# Recognition of an HxlR-family regulator by a nanobody

The target is a bacterial DNA-binding transcriptional regulator of the HxlR family.

Target sequence: MTSSVTTYQCSVAATVDVAGGKWKPLIVHYLMDGTKRFGELQRLIGTVTQRSLTLQLRELESHGIVTREVFAEVPPRVEYTLTPFGKTLAPVLEAMKKWGDAYIERLEQPGCR

Starting nanobody, numbered sequentially along the chain: EVQLVESGGRLVRTGGSLRLSCAASGFTVDDYSMGWFRQAPGKEREVVAAIWNGGTTTWHADSVKGRFTISRDNAKNTVYLQMNSLKPEDTAVYYCAANDGEEYYESNIHYWGQGTQVTVSS

Modelled complex:
């Protein structure tokens, strides 16, 4: 018997569900240039709590956007890497950045790095 | 108020087995990264087992791998450490630990239990 599956009336809604919100686009952005540890991501984002970052990373993992690897070191090292599928979000993030740059210019504030 | 209460520590013979329990209150153990640290006399406190929030991912230090198993019972809001094939070098105070993130340096730990003594006689 099949379980229920998520049904989207709009493709944009699917993108928002998987990679939208306050933190997920930033997480994916910072992972574009390589594998990061949890603490690195938190420092790069700057304002995210450890609890929020943990929850967001688990959702990205569940959607197949990132992989999480635990290494045998003491204490254990945990790393996050974009999957090949996750990397396909690059044009989406670039469009978001472009729109955001124009919006910030309208407000006369420094842009995102 | 958040509390972690360890229990089950006692004197056991080399080769024996023991299960430690860590009962949590004030938070849900499945929402936190949980772990067991130990501190032998005159030594630094070290992490020996970890279980990450929201799943079944676990880690064990090489010194205890194959002998110790961390687990979580969400219905009882309790984390366990099953300790088998105990050796005298396992003698230590064992501490339950919880943190909001994913890293297990001592400075990352937000909550500590009071500890339970495990003594392994030769």
């Amino acid at each position: 018997m099949t379980s229920s599956v998520t049904t989207y009336q709009c493709s944009v809604a699917a993108t928002v569900d998987v990679a939208g919100g306050k933190w997920k686009p930033l997480i994916v952005h910072y992972l574009m240039d390589g594998t990061k540890r949890f603490g690195e991501l938190q420092r790069l984002i700057g304002t995210v709590t450890q609890r929020s970052l943990t929850l967001q990373l688990r959702e990205l993992e569940s959607h197949g956007i990132v992989t999480r690897e635990v290494f045998a070191e003491v204490p254990p090292r945990v790393e996050y890497t974009l999957t090949p599928f996750g990397k396909t979000l690059a044009p989406v993030l670039e469009a978001m950045k472009k729109w955001g740059d124009a919006y910030i210019e309208r407000l006369e504030q420094p842009g995102c790095r | 108020e958040v509390q972690l209460v360890e229990s089950g520590g006692r004197l056991v013979r080399t080769g024996g087995s023991l299960r430690l329990s860590c009962a949590a209150s004030g938070f849900t153990v499945d929402d936190y990264s949980m772990g067991w640290f130990r501190q032998a006399p005159g030594k630094e406190r070290e992490v020996v087992a970890a279980i990450w929030n929201g799943g079944t991912t676990t880690w064990h230090a090489d010194s205890v791998k194959g002998r110790f198993t961390i687990s979580r019972d969400n219905a009882k809001n309790t984390v366990y450490l099953q300790m088998n094939s105990l050796k005298p070098e396992d003698t230590a105070v064992y501490y339950c630990a919880a943190n909001d993130g994913e890293e297990y340096y001592e400075s990352n730990i937000h909550y500590w239990g009071q500890g339970t003594q495990v003594t392994v006689s030769s």

All structures and outcomes here are computed predictions rather than measurements.

## CDR3 at target P76 and Q50

Consider Y104W with H110D, where binder Y104 rests on target P76 and binder H110 grazes target Q50. Relative to the starting design, predicted affinity is raised. W104 and D110 keep the same partners, while binder N99 and D100 gain hydrogen bonds to target Q50. The larger ring may cover the proline better, but neither mutation can be credited alone. This variant becomes the parent, the design on which further mutations are made.

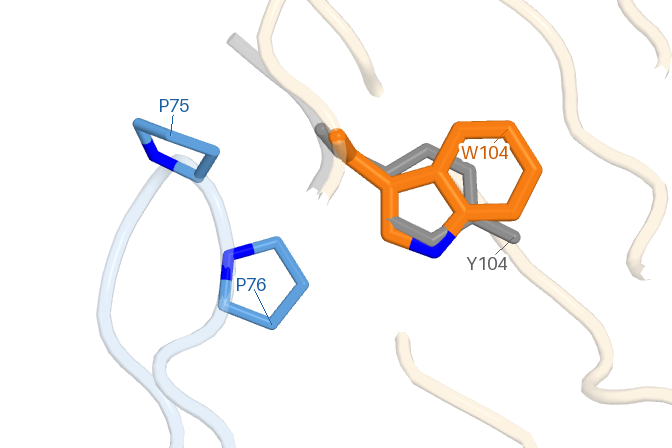
Y104W beside target P75 and P76, with the old side chain gray, the new one orange and target residues blue. Dashes in these pictures mark polar contacts in a single prediction; a bond that most other predictions lack is treated as absent in the text.

N99H replaces an amide that hydrogen-bonds to target Q50. The variant is predicted to engage the target about as tightly as the parent does. H99 only brushes Q50, and binder N108 loses a hydrogen bond there too, but new contacts from binder W59 to target V70 and F71 may compensate. The parent is retained.

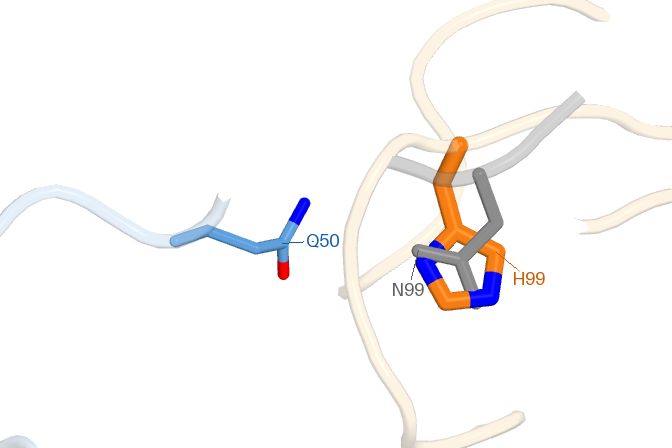
N99H beside target Q50.

D100L alters an aspartate that hydrogen-bonds to target Q50, lies against Q50 and R51, and bonds through its backbone to T54. Predicted affinity falls. Leucine keeps the R51 and T54 contacts but cannot hydrogen-bond through its side chain, and binder N99 also loses its bond to Q50. This polar patch seems to suit aspartate better.

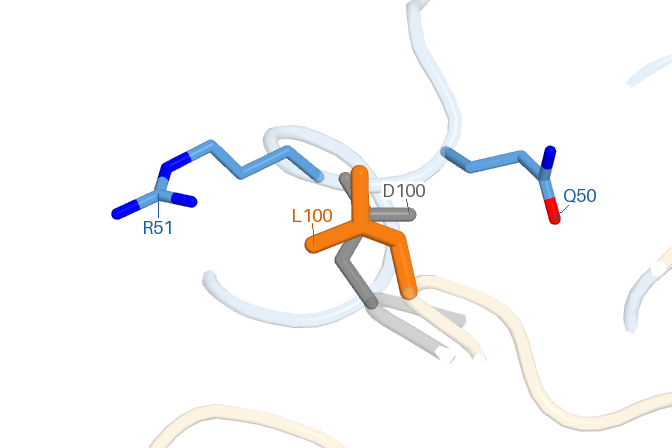
D100L beside target Q50 and R51.

## CDR2 and CDR3 around target R58 and R68

W52F and E103L come together. Binder W52 lies against target R68, V70 and P76, while binder E103 touches target F38 and hydrogen-bonds to the G39 backbone. Predicted affinity is severely compromised. No reliable bound structure emerges, so contacts cannot apportion the loss between the smaller ring and the missing carboxylate.

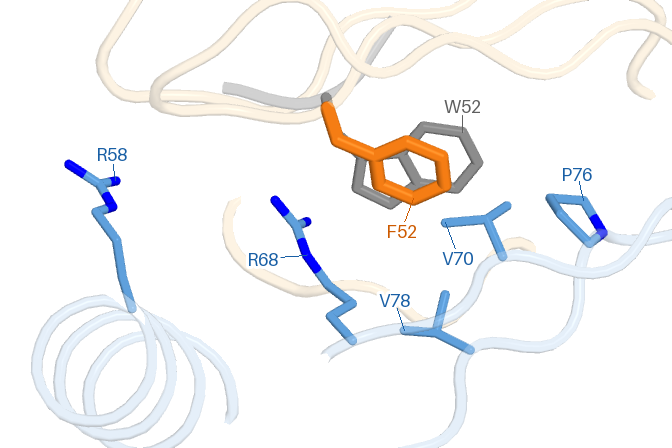
W52F among target R58, R68, V70, P76 and V78.

N53Y replaces an asparagine that holds target R58 by side-chain and backbone hydrogen bonds. The mutation is predicted to benefit binding. Y53 keeps the backbone bond and settles against target L55 and R58, suggesting that a ring over the leucine and the arginine's long side chain is worth more than the lost polar contact. This variant becomes the parent.

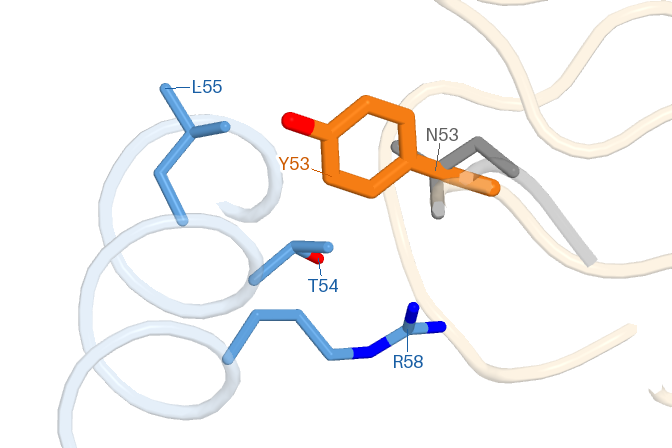
N53Y beside target T54, L55 and R58.

Consider D100G with E102D. Binder D100 contacts target Q50, R51 and T54. Binder E102 forms salt bridges with target R58 and R68, hydrogen-bonds to Y80, and touches F38 and T54. Relative to the parent, predicted affinity is lowered. G100 keeps only the backbone bond to T54, and D102 retains F38 and Y80 but loses the salt bridges. Aspartate is probably too short to reach the arginines, although either mutation could contribute.

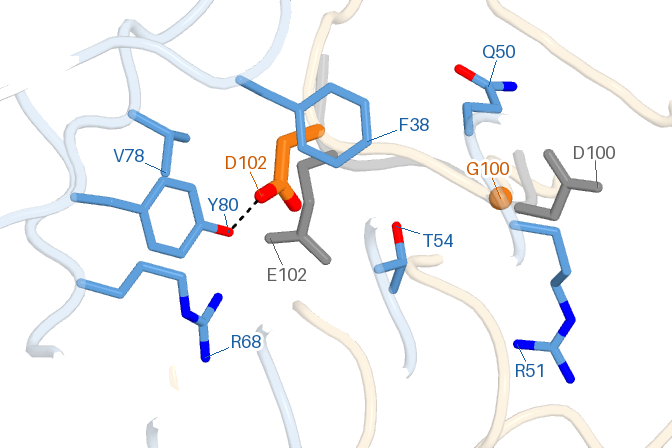
E102D and D100G among target F38, Q50, R51, T54, R68, V78 and Y80.

The next variant pairs W59I with D100H. Binder W59 spans target V70, A72, E73, V74 and P76 and hydrogen-bonds to the E73 backbone, while binder D100 meets target Q50, R51 and T54. The variant is predicted to engage the target far less tightly than the parent does. I59 loses E73 and V74, and H100 shifts its side-chain hydrogen bond from Q50 to R51. Isoleucine lacks the indole's breadth and NH donor, a plausible cost that cannot be separated from the histidine's effect.

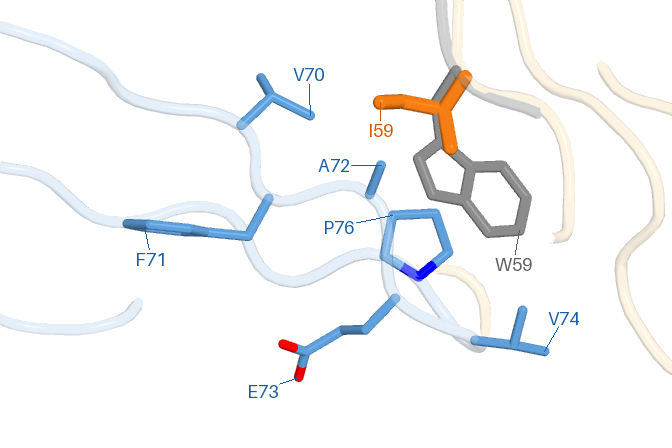
W59I along target V70 to V74 and P76.

E102H removes the carboxylate that links target R58, R68 and Y80. Predicted affinity falls sharply. The binder cannot be placed with confidence, but a shorter, mostly neutral side chain is presumably a poor partner for the arginines.

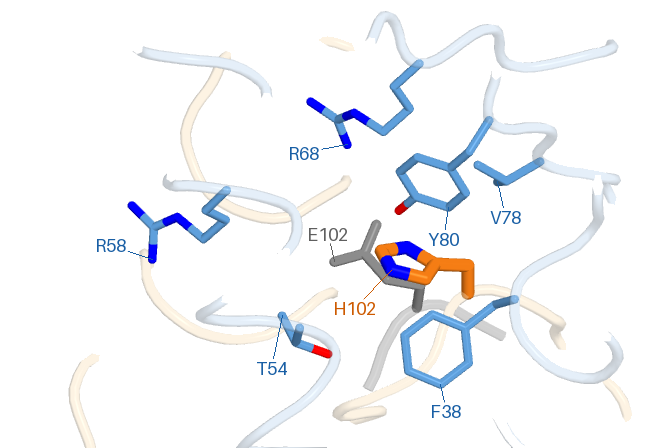
E102H among target F38, T54, R58, R68, V78 and Y80.

Y53W enlarges the ring on target L55 and R58, and the accompanying E103I replaces the glutamate at target F38 and G39. Predicted affinity is severely compromised. With no dependable model of the complex, the cause stays open, though this variant shares a hydrophobic replacement of binder E103 with the earlier W52F and E103L pair.

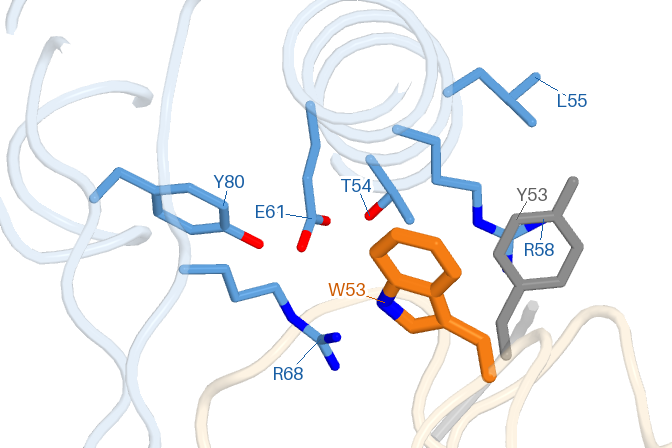
Y53W near target T54, L55, R58, E61, R68 and Y80.

D100Y puts an aromatic ring in place of the aspartate at target Q50, R51 and T54. It is predicted to be highly detrimental to binding. Y100 lies against target R51, T54 and R58, gives up the Q50 bond, and moves its backbone bond from T54 to R58. Binder Y53 loses its own bond to R58 and its contact with L55, so the added bulk appears to disturb a neighbouring loop.

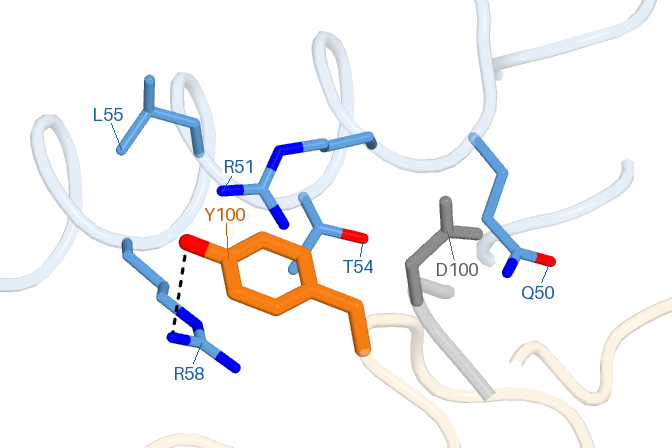
D100Y among target Q50, R51, T54, L55 and R58.

Consider G54I, at a glycine that only skims target R58. Predicted affinity is neither appreciably raised nor lowered. I54 contacts target L55 and R58 and makes a backbone bond to R58, but binder Y53 leaves L55, and binder W52 leaves target R68 and V78. Gains and losses seem to cancel, and the parent stands.

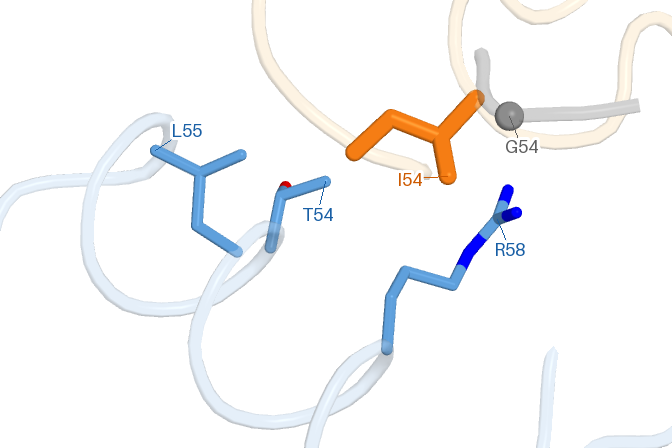
G54I beside target T54, L55 and R58.

W52F, now alone, shrinks the ring that covers target R68, V70, P76 and V78. The binder bearing it is predicted to engage the target far less tightly than the parent does. F52 no longer reaches V78, and binder Y53 loses its L55 contact and its backbone bond to R58. The full indole is probably needed to fill this largely nonpolar patch and seat CDR2.

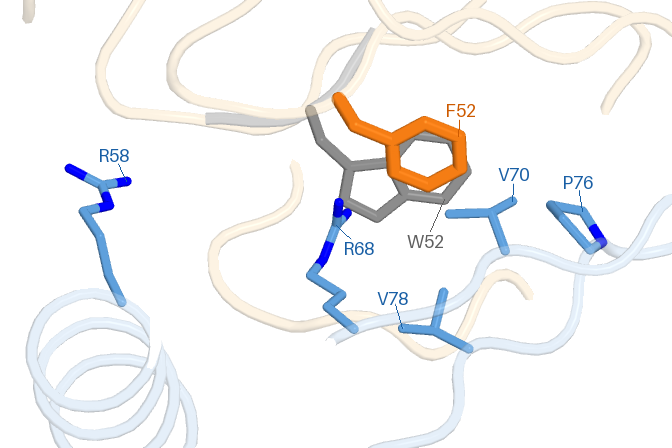
W52F against target R58, R68, V70, P76 and V78.

## The loops at target P75, F38, Q50 and R58

Y105W enlarges the ring that rests on target P75. Predicted affinity falls steeply. W105 still meets the proline, but binder Y53 and N99 lose hydrogen bonds to target R58 and Q50, respectively. The local contact does not explain the result, though the bigger ring may shift how the binder sits.

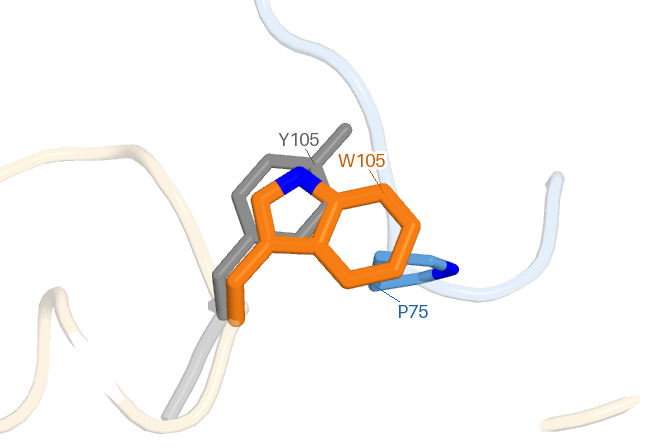
Y105W beside target P75.

G101N adds a side chain where glycine lightly touches target F38, Q50 and T54. Predicted affinity is severely compromised. N101 presses on F38 and Q50 and hydrogen-bonds to Q50, yet binder N99 loses its Q50 bond and binder Y53 its L55 contact and R58 bond. The loop may need the small size or backbone freedom of glycine.

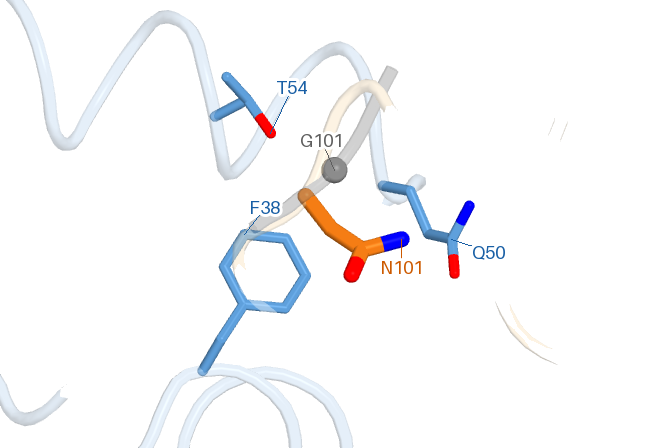
G101N among target F38, Q50 and T54.

N108F replaces an asparagine that hydrogen-bonds to target Q50 through side chain and backbone. The mutation is predicted to be detrimental to binding. F108 makes only glancing contact with target Q42 and Q50, and the bond from binder N99 to Q50 disappears as well. A nonpolar ring apparently cannot sustain this polar network.

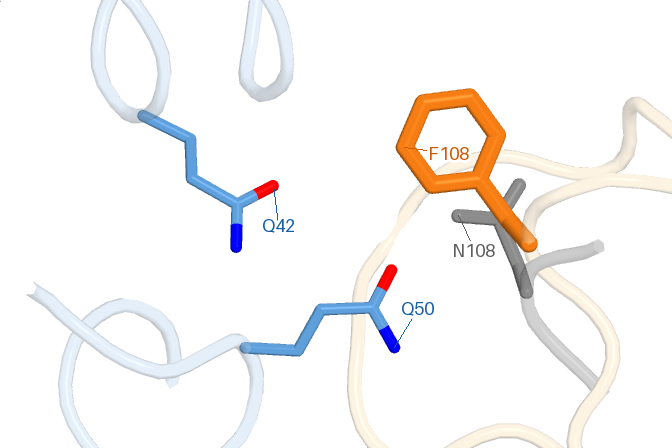
N108F beside target Q42 and Q50.

Consider E103T, at the glutamate that touches target F38 and bonds to the G39 backbone. Relative to the parent, predicted affinity is greatly lowered. No trustworthy complex is available to inspect, but threonine probably lacks the reach or charge required. Changing this position alone is thus enough for a large predicted loss.

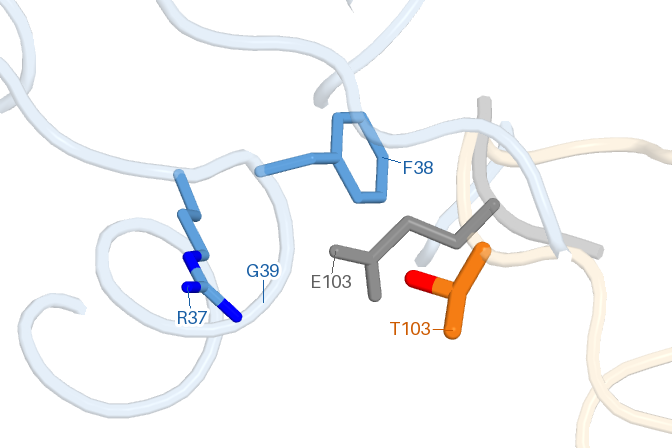
E103T beside target R37, F38 and G39.

D110N neutralizes an aspartate in marginal contact with target Q50. The variant is predicted to engage the target more tightly than the parent does. N110 remains peripheral, while binder D100 gains packing against Q50. The contacts explain little, although removing a charge from an acidic loop may help it settle. This variant becomes the parent.

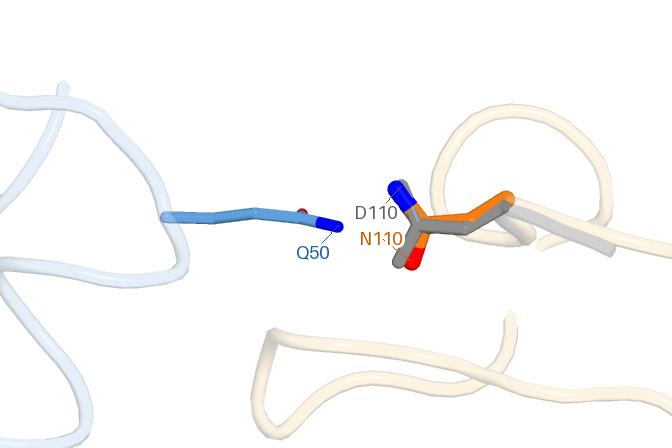
D110N beside target Q50.

E103A truncates a glutamate that, in this parent, forms a salt bridge with target R37 and leans on F38. Predicted affinity falls sharply. Alanine loses the salt bridge and scarcely reaches F38. Together with E103T, this suggests that the site calls for a long, acidic side chain.

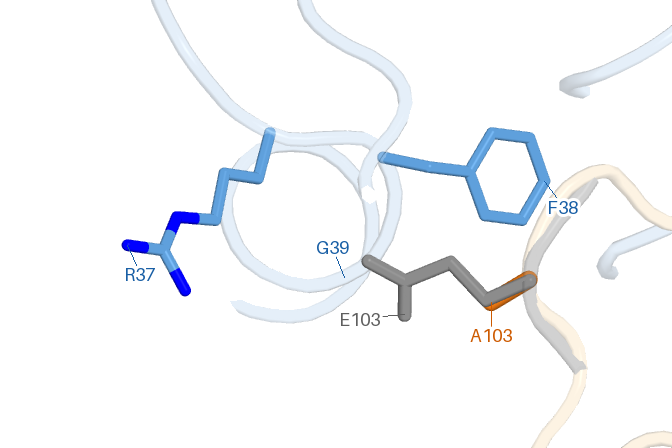
E103A beside target R37, F38 and G39.

G54Y is paired with N108D, changing the glycine that skims target R58 and the asparagine bonded to target Q50. Predicted affinity is severely compromised. Y54 lies against R58 while binder Y53 loses its hold there, and D108 keeps only the backbone bond to Q50. Competition between the tyrosines, loss of the amide, or both may be responsible.

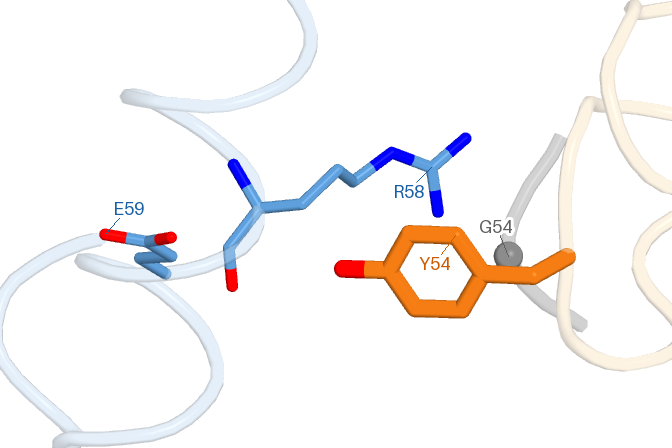
G54Y beside target R58 and E59.

## The interface as a whole

The best design carries N53Y, Y104W and H110N, the last by way of D110. Its interface is modelled with confidence, and it is predicted to bind far better than the starting nanobody.

Final sequence: EVQLVESGGRLVRTGGSLRLSCAASGFTVDDYSMGWFRQAPGKEREVVAAIWYGGTTTWHADSVKGRFTISRDNAKNTVYLQMNSLKPEDTAVYYCAANDGEEWYESNINYWGQGTQVTVSS

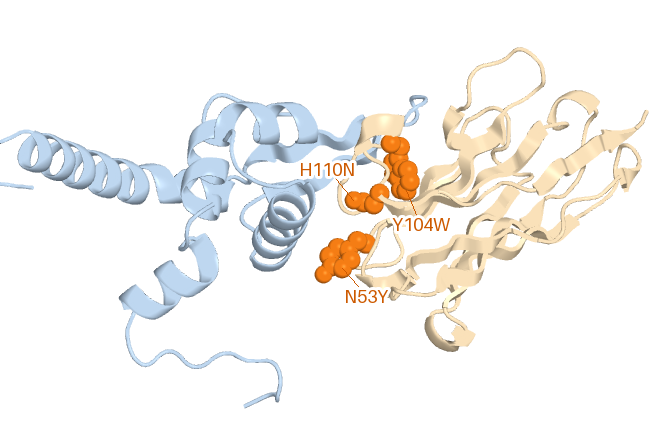
The final complex, with the target pale blue, the binder pale orange and side chains that differ from the start as orange spheres.

The predictions favor a binder that brings long acidic side chains to the target's arginines: E102 for target R58 and R68, and E103 for target R37. They also favor aromatic rings fitted to the nonpolar surfaces, with W52 and probably W59 over the target stretch from V70 to V78, Y53 on target L55 and R58, and W104 and Y105 on the prolines. Around target Q50 they prefer compact hydrogen-bonding residues, binder D100 and N108, along with glycine at 101 and a neutral amide rather than an acid at 110.

Binder positions 99 and 54 tolerate histidine and isoleucine, respectively, without predicted gain. The changes to avoid are shortening or neutralizing the glutamates, shrinking W52, enlarging G101 or Y105, and placing bulky hydrophobic groups at 100 or 108. In these models, extra bulk often wins a contact only at the expense of those its neighbours already make.